# Reshaping a nanobody's interface with a death-on-curing family toxin

The target is a type II toxin-antitoxin system toxin of the death-on-curing family, from Methanoregula sp., or possibly one domain of it.

Target sequence: MSDLSVERVVVIHNDIIEEYGGERGVRDLATIENLIYYRLDCKGTIFYKASIVLHSICTEHPFIDGNKRTAFVVADNLLKDGGYCIQTSNDEVVKFMLEVAQYTHTIASVEKWIKENAFLQTA

Starting nanobody (VHH): QVQLVESGGGLVQPGRSLRLSCAASGYPFGFYRMAWYRQAPGKQRELVASITGNGSTKYADSVKGRFTISRDNGKNTVYLQMNSLKPEDTAVYYCNVGFFGYWGQGTQVTVSS

This is the structural model for those sequences.
Amino acid sequence: MSDLSVERVVVIHNDIIEEYGGERGVRDLATIENLIYYRLDCKGTIFYKASIVLHSICTEHPFIDGNKRTAFVVADNLLKDGGYCIQTSNDEVVKFMLEVAQYTHTIASVEKWIKENAFLQTA
Amino acid sequence: QVQLVESGGGLVQPGRSLRLSCAASGYPFGFYRMAWYRQAPGKQRELVASITGNGSTKYADSVKGRFTISRDNGKNTVYLQMNSLKPEDTAVYYCNVGFFGYWGQGTQVTVSS
């Protein structure tokens, strides 16, 4: 079982900034710590936990830049640790992440989208 | 699964131009840096140009001012515009997404009289 940690989230953010561009940096470390230590300490499937991660980072903006892209990649990494990956078109990913960033999704609707687009990692 | 397919190579005379394209699929293309590399016979593969997801570019010194990398995130395609071609530019050109470690098959560019 892979561990999602504050450090791993920050490393993923740094990678995203290197790959996409923008300003590296944590704006609100406490938001990341609360996500990792308290909000994910819950009963639920990997899909539910990924939805919390994706929604929280995307809407609460713990980073200076790259919150949408970081949110997606962290959630996808959590799913991969559980044996799943998101498989849908690049355009659908971009569209969905913009919708989440515009506060048009709840944690429940993010979970639904994840379940519809996540598949067992077989090759 | 990641796929990268290059096109646009060919045989041209010195001083002429070519435009290479690389069609990408299987990942969120707009998130990740793309690069063109080239490999001449008997030489190591070298970076030619790279472009971040948001459009920041870097170039090898040997091609600055002559080559332009660009991308269209709506078409999942990266381009290399190669102007003022020299015989020294002769190589197989490869499209690359370094984060995932994937390479295209390559496209041959030959510059000779």
């Amino acid at each position: 079982m892979s561990d999602l940690s504050v450090e791993r989230v920050v490393v993923i953010h740094n990678d995203i900034i290197e790959e996409y561009g923008g300003e590296r940096g944590v704006r609100d470390l406490a938001t990341i710590e609360n996500l990792i230590y308290y909000r994910l300490d819950c009963k639920g499937t990997i899909f539910y936990k990924a939805s919390i991660v994706l929604h929280s980072i995307c809407t609460e903006h713990p980073f200076i830049d790259g919150n949408k892209r970081t949110a997606f990649v962290v959630a996808d990494n959590l799913l991969k640790d559980g044996g799943y990956c998101i498989q849908t078109s690049n355009d659908e990913v971009v569209k969905f992440m913009l919708e989440v960033a515009q506060y048009t999704h709840t944690i429940a609707s993010v979970e639904k989208w994840i379940k519809e687009n996540a598949f067992l990692q077989t090759a | 699964q990641v796929q990268l397919v290059e096109s646009g190579g060919g045989l041209v005379q010195p001083g002429r131009s070519l435009r290479l394209s690389c069609a990408a699929s299987g990942y969120p293309f707009g998130f990740y840096r793309m690069a063109w590399y080239r490999q001449a016979p008997g030489k190591q593969r070298e970076l030619v140009a790279s472009i971040t997801g948001n459009g920041s570019t870097k170039y090898a010194d040997s091609v600055k001012g002559r080559f332009t990398i660009s991308r269209d995130n709506g078409k999942n395609t990266v381009y290399l515009q190669m102007n003022s071609l020299k015989p020294e530019d002769t190589a197989v050109y490869y499209c690359n997404v370094g984060f995932f470690g994937y390479w295209g098959q390559g496209t041959q560019v030959t510059v000779s009289s």

The site is mostly helical. One side runs from the target's Asp15 and Glu19 through Tyr20 into a short loop. Next come its Arg69, Phe72 and Val73, with Asn90 on another helix. The nanobody meets this surface with all three CDRs, and its numbering is sequential, with no antibody scheme applied.

All structures and outcomes here come from computer prediction, and none is measured. Each round makes a swap in the parent, meaning the best design so far, and is compared with it.

## CDR1 and CDR3 at the helical face

Round 1 is Phe31Arg in CDR1, which is predicted to bind far worse. The parent's Phe31 rests against the target's Arg69, Phe72 and Val73, while the variant has no reliable docked structure. A likely reason is that arginine replaces a greasy ring with a positive charge, right beside a target arginine.

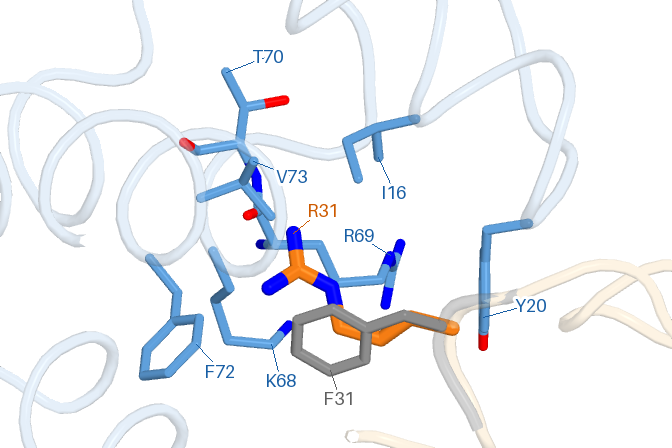
Phe31Arg overlaid on the parent's pose near target Arg69, Phe72 and Val73, with the old side chain gray, the new one orange and target residues blue. Each close-up shows one of several predicted models, with close polar atoms joined by dashes; the text counts only contacts that most of the models share.

With Phe99Arg in CDR3, round 2, predicted affinity decreases sharply. Phe99 lies against the target's Asp15 and Glu19. Arginine touches Asp15 and forms a salt bridge with it, but gives up Glu19, and the binder's Thr52 loses its hydrogen bond to the backbone of target Tyr20. An exposed ion pair competes with water, and this one apparently cannot repay the lost contacts.

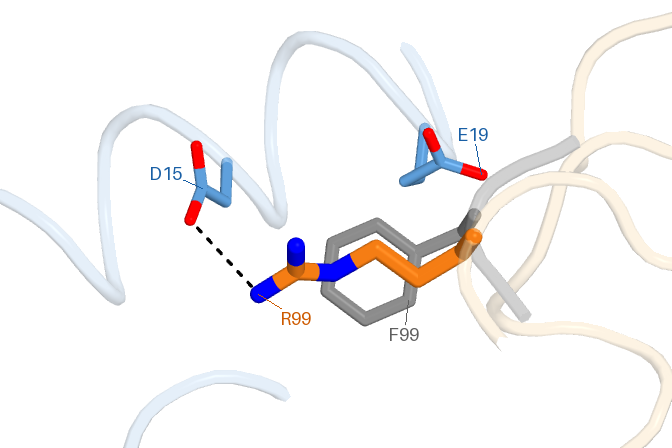
Phe99Arg beside target Asp15 and Glu19.

Round 3, Gly30Ala in CDR1, is predicted to bind worse. Both residues only graze the target's Tyr20 and Asn90, although the binder's Asn54 loses contact with target Gly21. The local contacts don't explain the result. Glycine may allow a backbone shape that alanine finds harder to adopt.

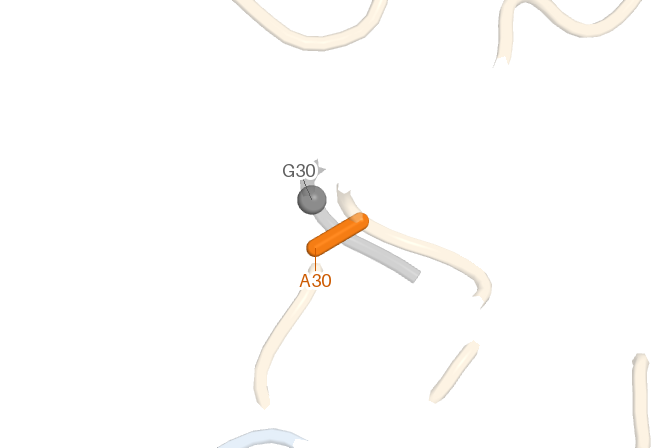
Gly30Ala, with no target residue close enough to be drawn.

Pro28Ser, in round 4, brings a large decrease in predicted affinity. The parent's proline sits against the target's Phe72, and the serine variant cannot be placed with confidence. Proline offers a nonpolar ring and a restrained backbone. Serine removes both, so either loss could matter.

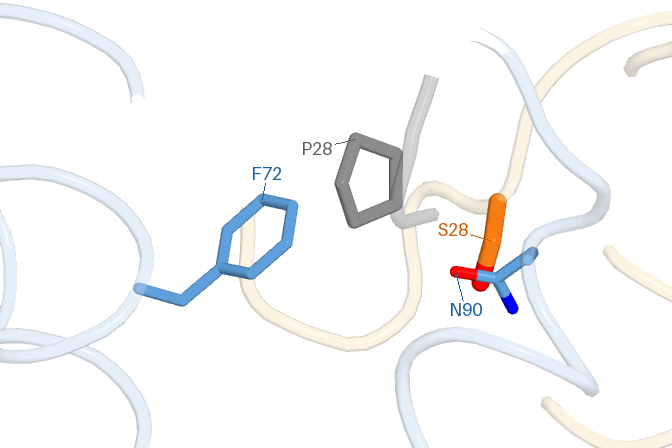
Pro28Ser overlaid on the parent's pose near target Phe72 and Asn90.

In round 5, Phe31Trp is predicted to bind worse. Tryptophan keeps the target's Arg69 and Phe72, leaves Val73, and reaches Val93, Val94 and Met97. The backbone hydrogen bond to target Asn90 also moves from the binder's Phe29 to its Tyr27. The larger ring seems to fit only by shifting the loop, so touching more of the target need not be an improvement.

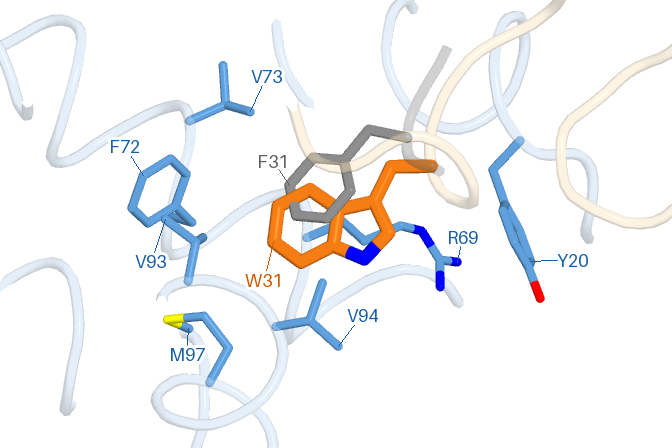
Phe31Trp among target Arg69, Phe72, Val73, Val93, Val94 and Met97.

Round 6 tries Phe29Tyr, and predicted affinity decreases steeply. Phe29 hydrogen-bonds to the target's Asn90 through its backbone, which tyrosine could do equally well, yet no dependable pose emerges. That contact offers no explanation, though the hydroxyl might disturb how CDR1 folds against the nanobody.

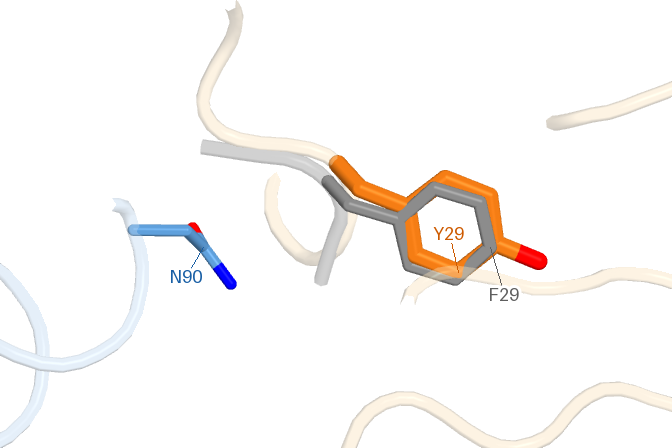
Phe29Tyr overlaid on the parent's pose beside target Asn90.

Tyr32Gly, the CDR1 swap in round 7, is predicted to bind much worse. Tyr32 leans on the target's Glu19, and with glycine the binding mode is uncertain. Deleting the ring probably leaves a gap while also loosening the loop.

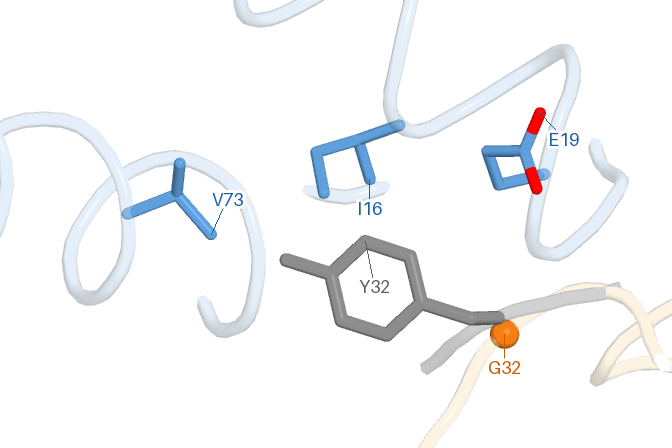
Tyr32Gly overlaid on the parent's pose near target Ile16, Glu19 and Val73.

For Phe31Tyr in round 8, the decrease in predicted affinity is large. No trustworthy complex replaces the one in which Phe31 meets the target's Arg69, Phe72 and Val73. The only addition is a hydroxyl, which may be crowded or buried without a partner. Together with arginine and tryptophan, this suggests a spot selective for both size and nonpolar character.

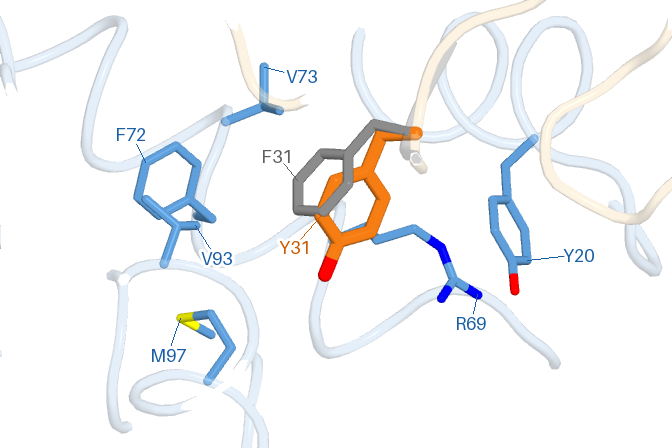
Phe31Tyr overlaid on the parent's pose near target Tyr20, Arg69, Phe72 and Val73.

Round 9 makes Phe99Tyr, which is predicted to bind far worse. Phe99's neighbors on the target, Asp15 and Glu19, could in principle accept a hydrogen bond, but the variant finds no convincing pose. Since arginine also fares poorly, the plain ring's fit may matter more here than polar pairing with the acids.

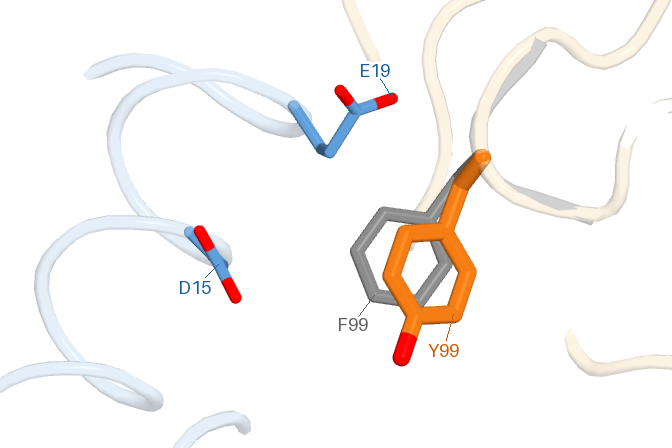
Phe99Tyr overlaid on the parent's pose beside target Asp15 and Glu19.

In round 10, Tyr32Phe is predicted to bind better. Where tyrosine contacts the target's Glu19, phenylalanine also reaches Ile16 and Val73. Removing the hydroxyl plausibly lets the ring settle against these nonpolar side chains.

The neighbors adjust too. The binder's Pro28 picks up target Val93 and its Thr52 closes against target Tyr20, while its Phe31 and Phe99 let go of target Val73 and Asp15, respectively. This design becomes the parent.

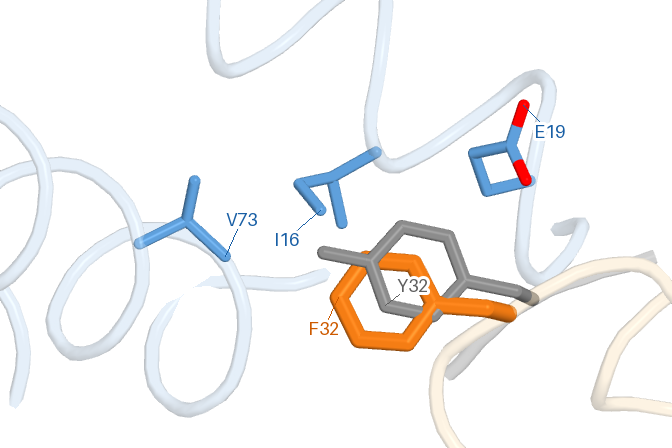
Tyr32Phe among target Ile16, Glu19 and Val73.

## The start of CDR1

With Gly26Pro in round 11, predicted affinity increases. Glycine only brushes the target's Thr88, whereas proline rests on Gln87 in the same target loop. The binder's Tyr27 now contacts and hydrogen-bonds to target Asp76, and its Pro28 trades target Phe72 for Asn90.

There are losses as well: the binder's Phe29 stops pressing against target Asn90, and its Arg33 loses a salt bridge to target Glu18. Proline may hold the start of CDR1 in a shape that brings Tyr27 into play, although its own contact could also contribute. The parent now carries Gly26Pro/Tyr32Phe.

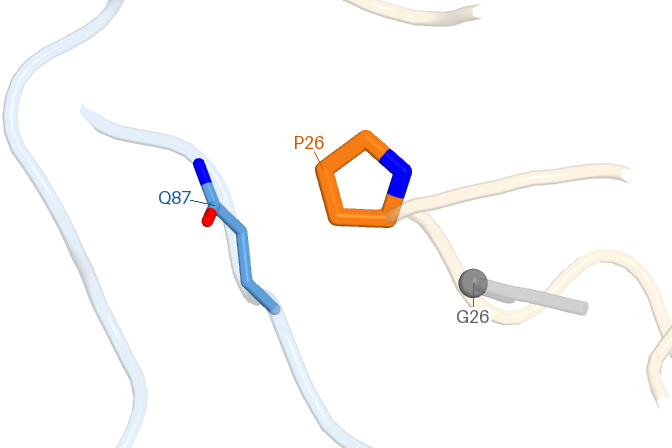
Gly26Pro beside target Gln87.

## The surface around target Glu19

Round 12, Phe32Met, is predicted to bind much worse. Phe32 contacts the target's Ile16, Glu19 and Val73, but the methionine variant has no well-defined position on the target. Methionine is nonpolar too, so greasiness alone seems insufficient. A flat, rigid ring probably fills this space better than a flexible chain.

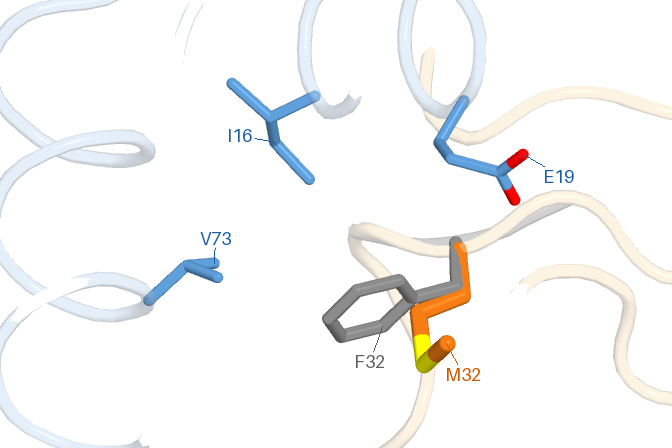
Phe32Met overlaid on the parent's pose near target Ile16, Glu19 and Val73.

Predicted affinity decreases greatly with Gly53Trp, the CDR2 swap in round 13. Gly53 makes a backbone-to-backbone hydrogen bond with the target's Glu19, and no reliable complex is obtained with tryptophan. Backbones this close presumably leave little room for so large a side chain.

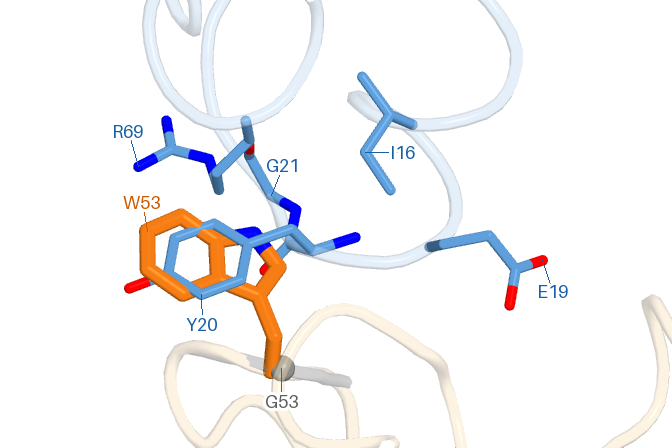
Gly53Trp overlaid on the parent's pose near target Ile16, Glu19, Tyr20, Gly21 and Arg69.

Round 14 restores the original residue with Phe32Tyr, and the result is predicted to bind worse. Tyrosine keeps the target's Ile16 and Glu19 but loses Val73, while the binder's Arg33 regains its salt bridge to target Glu18. Phenylalanine is thus preferred with or without Pro26. Both comparisons point to its contact with target Val73, and the recovered ion pair is not enough to compensate.

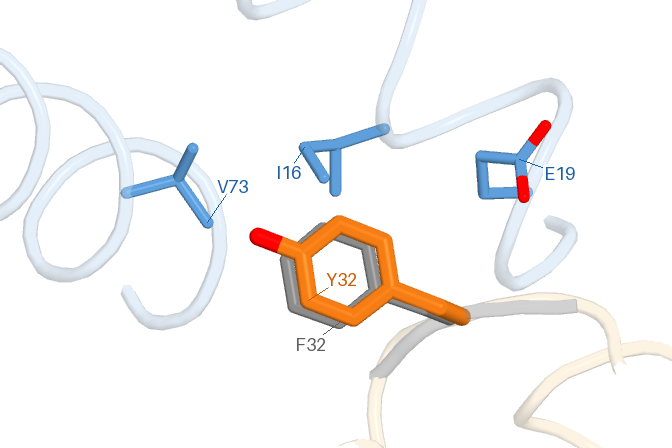
Phe32Tyr among target Ile16, Glu19 and Val73.

## CDR1 beside target Asp76 and Asn90

Pro28Val, in round 15, is predicted to bind far worse. The proline now sits against the target's Asn90 and Val93, and with valine the docking is uncertain. Valine is nonpolar and similar in size, which suggests that proline's ring shape or backbone restraint is what counts.

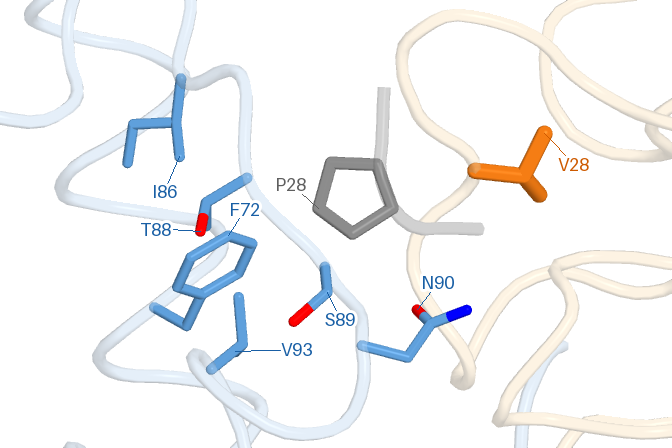
Pro28Val overlaid on the parent's pose near target Phe72, Asn90 and Val93.

In round 16, Tyr27Ala causes a large decrease in predicted affinity. Tyr27 lies against the target's Asp76 and hydrogen-bonds to it, whereas the alanine variant yields no dependable pose. This fits the idea that the contact gained in round 11 matters, though it cannot separate the ring's contribution from the hydroxyl's.

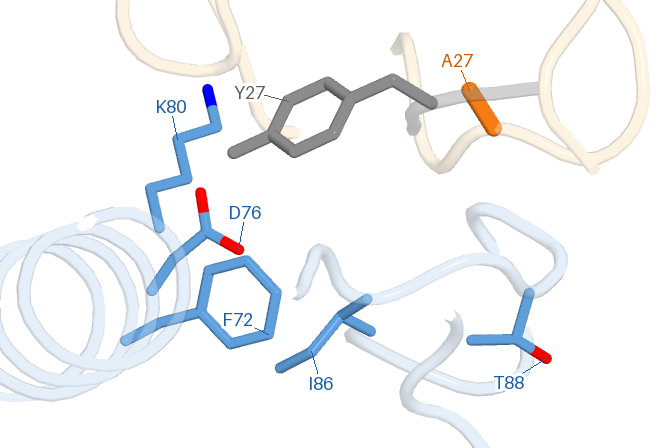
Tyr27Ala near target Phe72, Asp76, Lys80, Ile86 and Thr88.

Round 17 repeats Phe29Tyr on the current parent, where it is predicted to bind worse. This time the complex holds together, and tyrosine keeps the backbone hydrogen bond to the target's Asn90. The penalty is milder than in round 6, but the contacts again leave it unexplained.

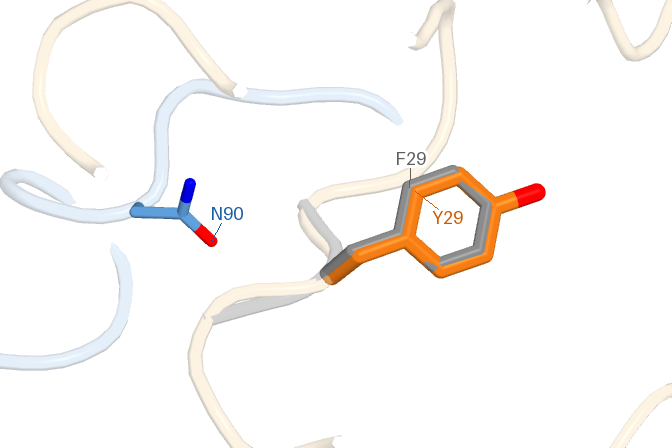
Phe29Tyr beside target Asn90.

With Pro28Asp in round 18, predicted affinity decreases sharply. The parent's proline touches the target's Asn90 and Val93, and the variant cannot be docked with any certainty. A charge may be unwelcome beside that valine, but serine and valine also fare poorly at binder position 28, so losing proline is the simplest shared explanation.

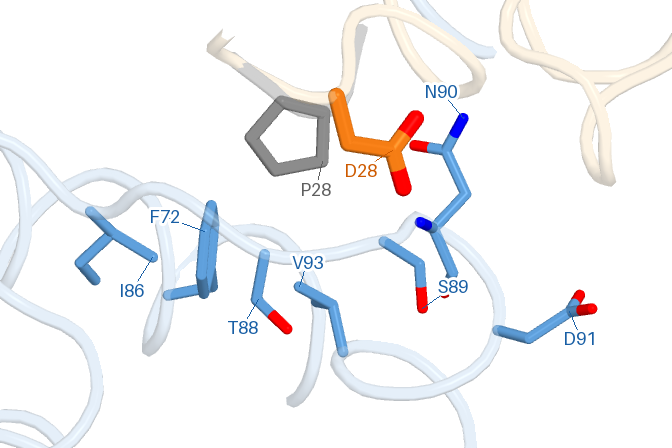
Pro28Asp overlaid on the parent's pose near target Phe72, Asn90, Asp91 and Val93.

## The complex as a whole

The best design is Gly26Pro/Tyr32Phe. It is predicted to bind far better than the starting nanobody, and its interface is modelled with confidence.

Final sequence: QVQLVESGGGLVQPGRSLRLSCAASPYPFGFFRMAWYRQAPGKQRELVASITGNGSTKYADSVKGRFTISRDNGKNTVYLQMNSLKPEDTAVYYCNVGFFGYWGQGTQVTVSS

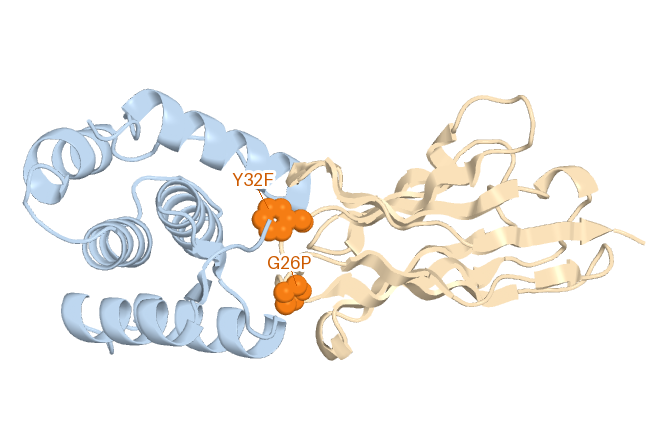
The whole final complex, with the target pale blue, the binder pale orange and the changed side chains, Pro26 and Phe32, as orange spheres.

The predictions favor plain aromatic rings at the center of this interface. The binder's Phe31 covers target Tyr20, Arg69, Phe72 and Val93, its Phe32 meets target Ile16, Glu19 and Val73, and its Phe99 lies on target Asp15, Glu19 and Val73. Tyrosine lowers predicted affinity at each of these positions and at binder position 29.

They also favor a CDR1 with a well-defined shape: proline at 26 and 28, glycine at 30, and Tyr27 reaching target Asp76. Hydrogen bonds hold the edges. The binder's Phe29 and Gly30 backbones and its framework Asn73 and Asn76 engage target Asn90, while its Arg33, Thr52, Gly53 and Asn54 follow the target backbone from Glu18 to Tyr20. Of these, only positions 29, 30 and 53 are probed directly.

On these predictions, avoid extra bulk at binder positions 31 and 53, removing the ring at 27 or 32, replacing Pro28, and trading a well-seated phenylalanine for a charge, even one that makes a salt bridge.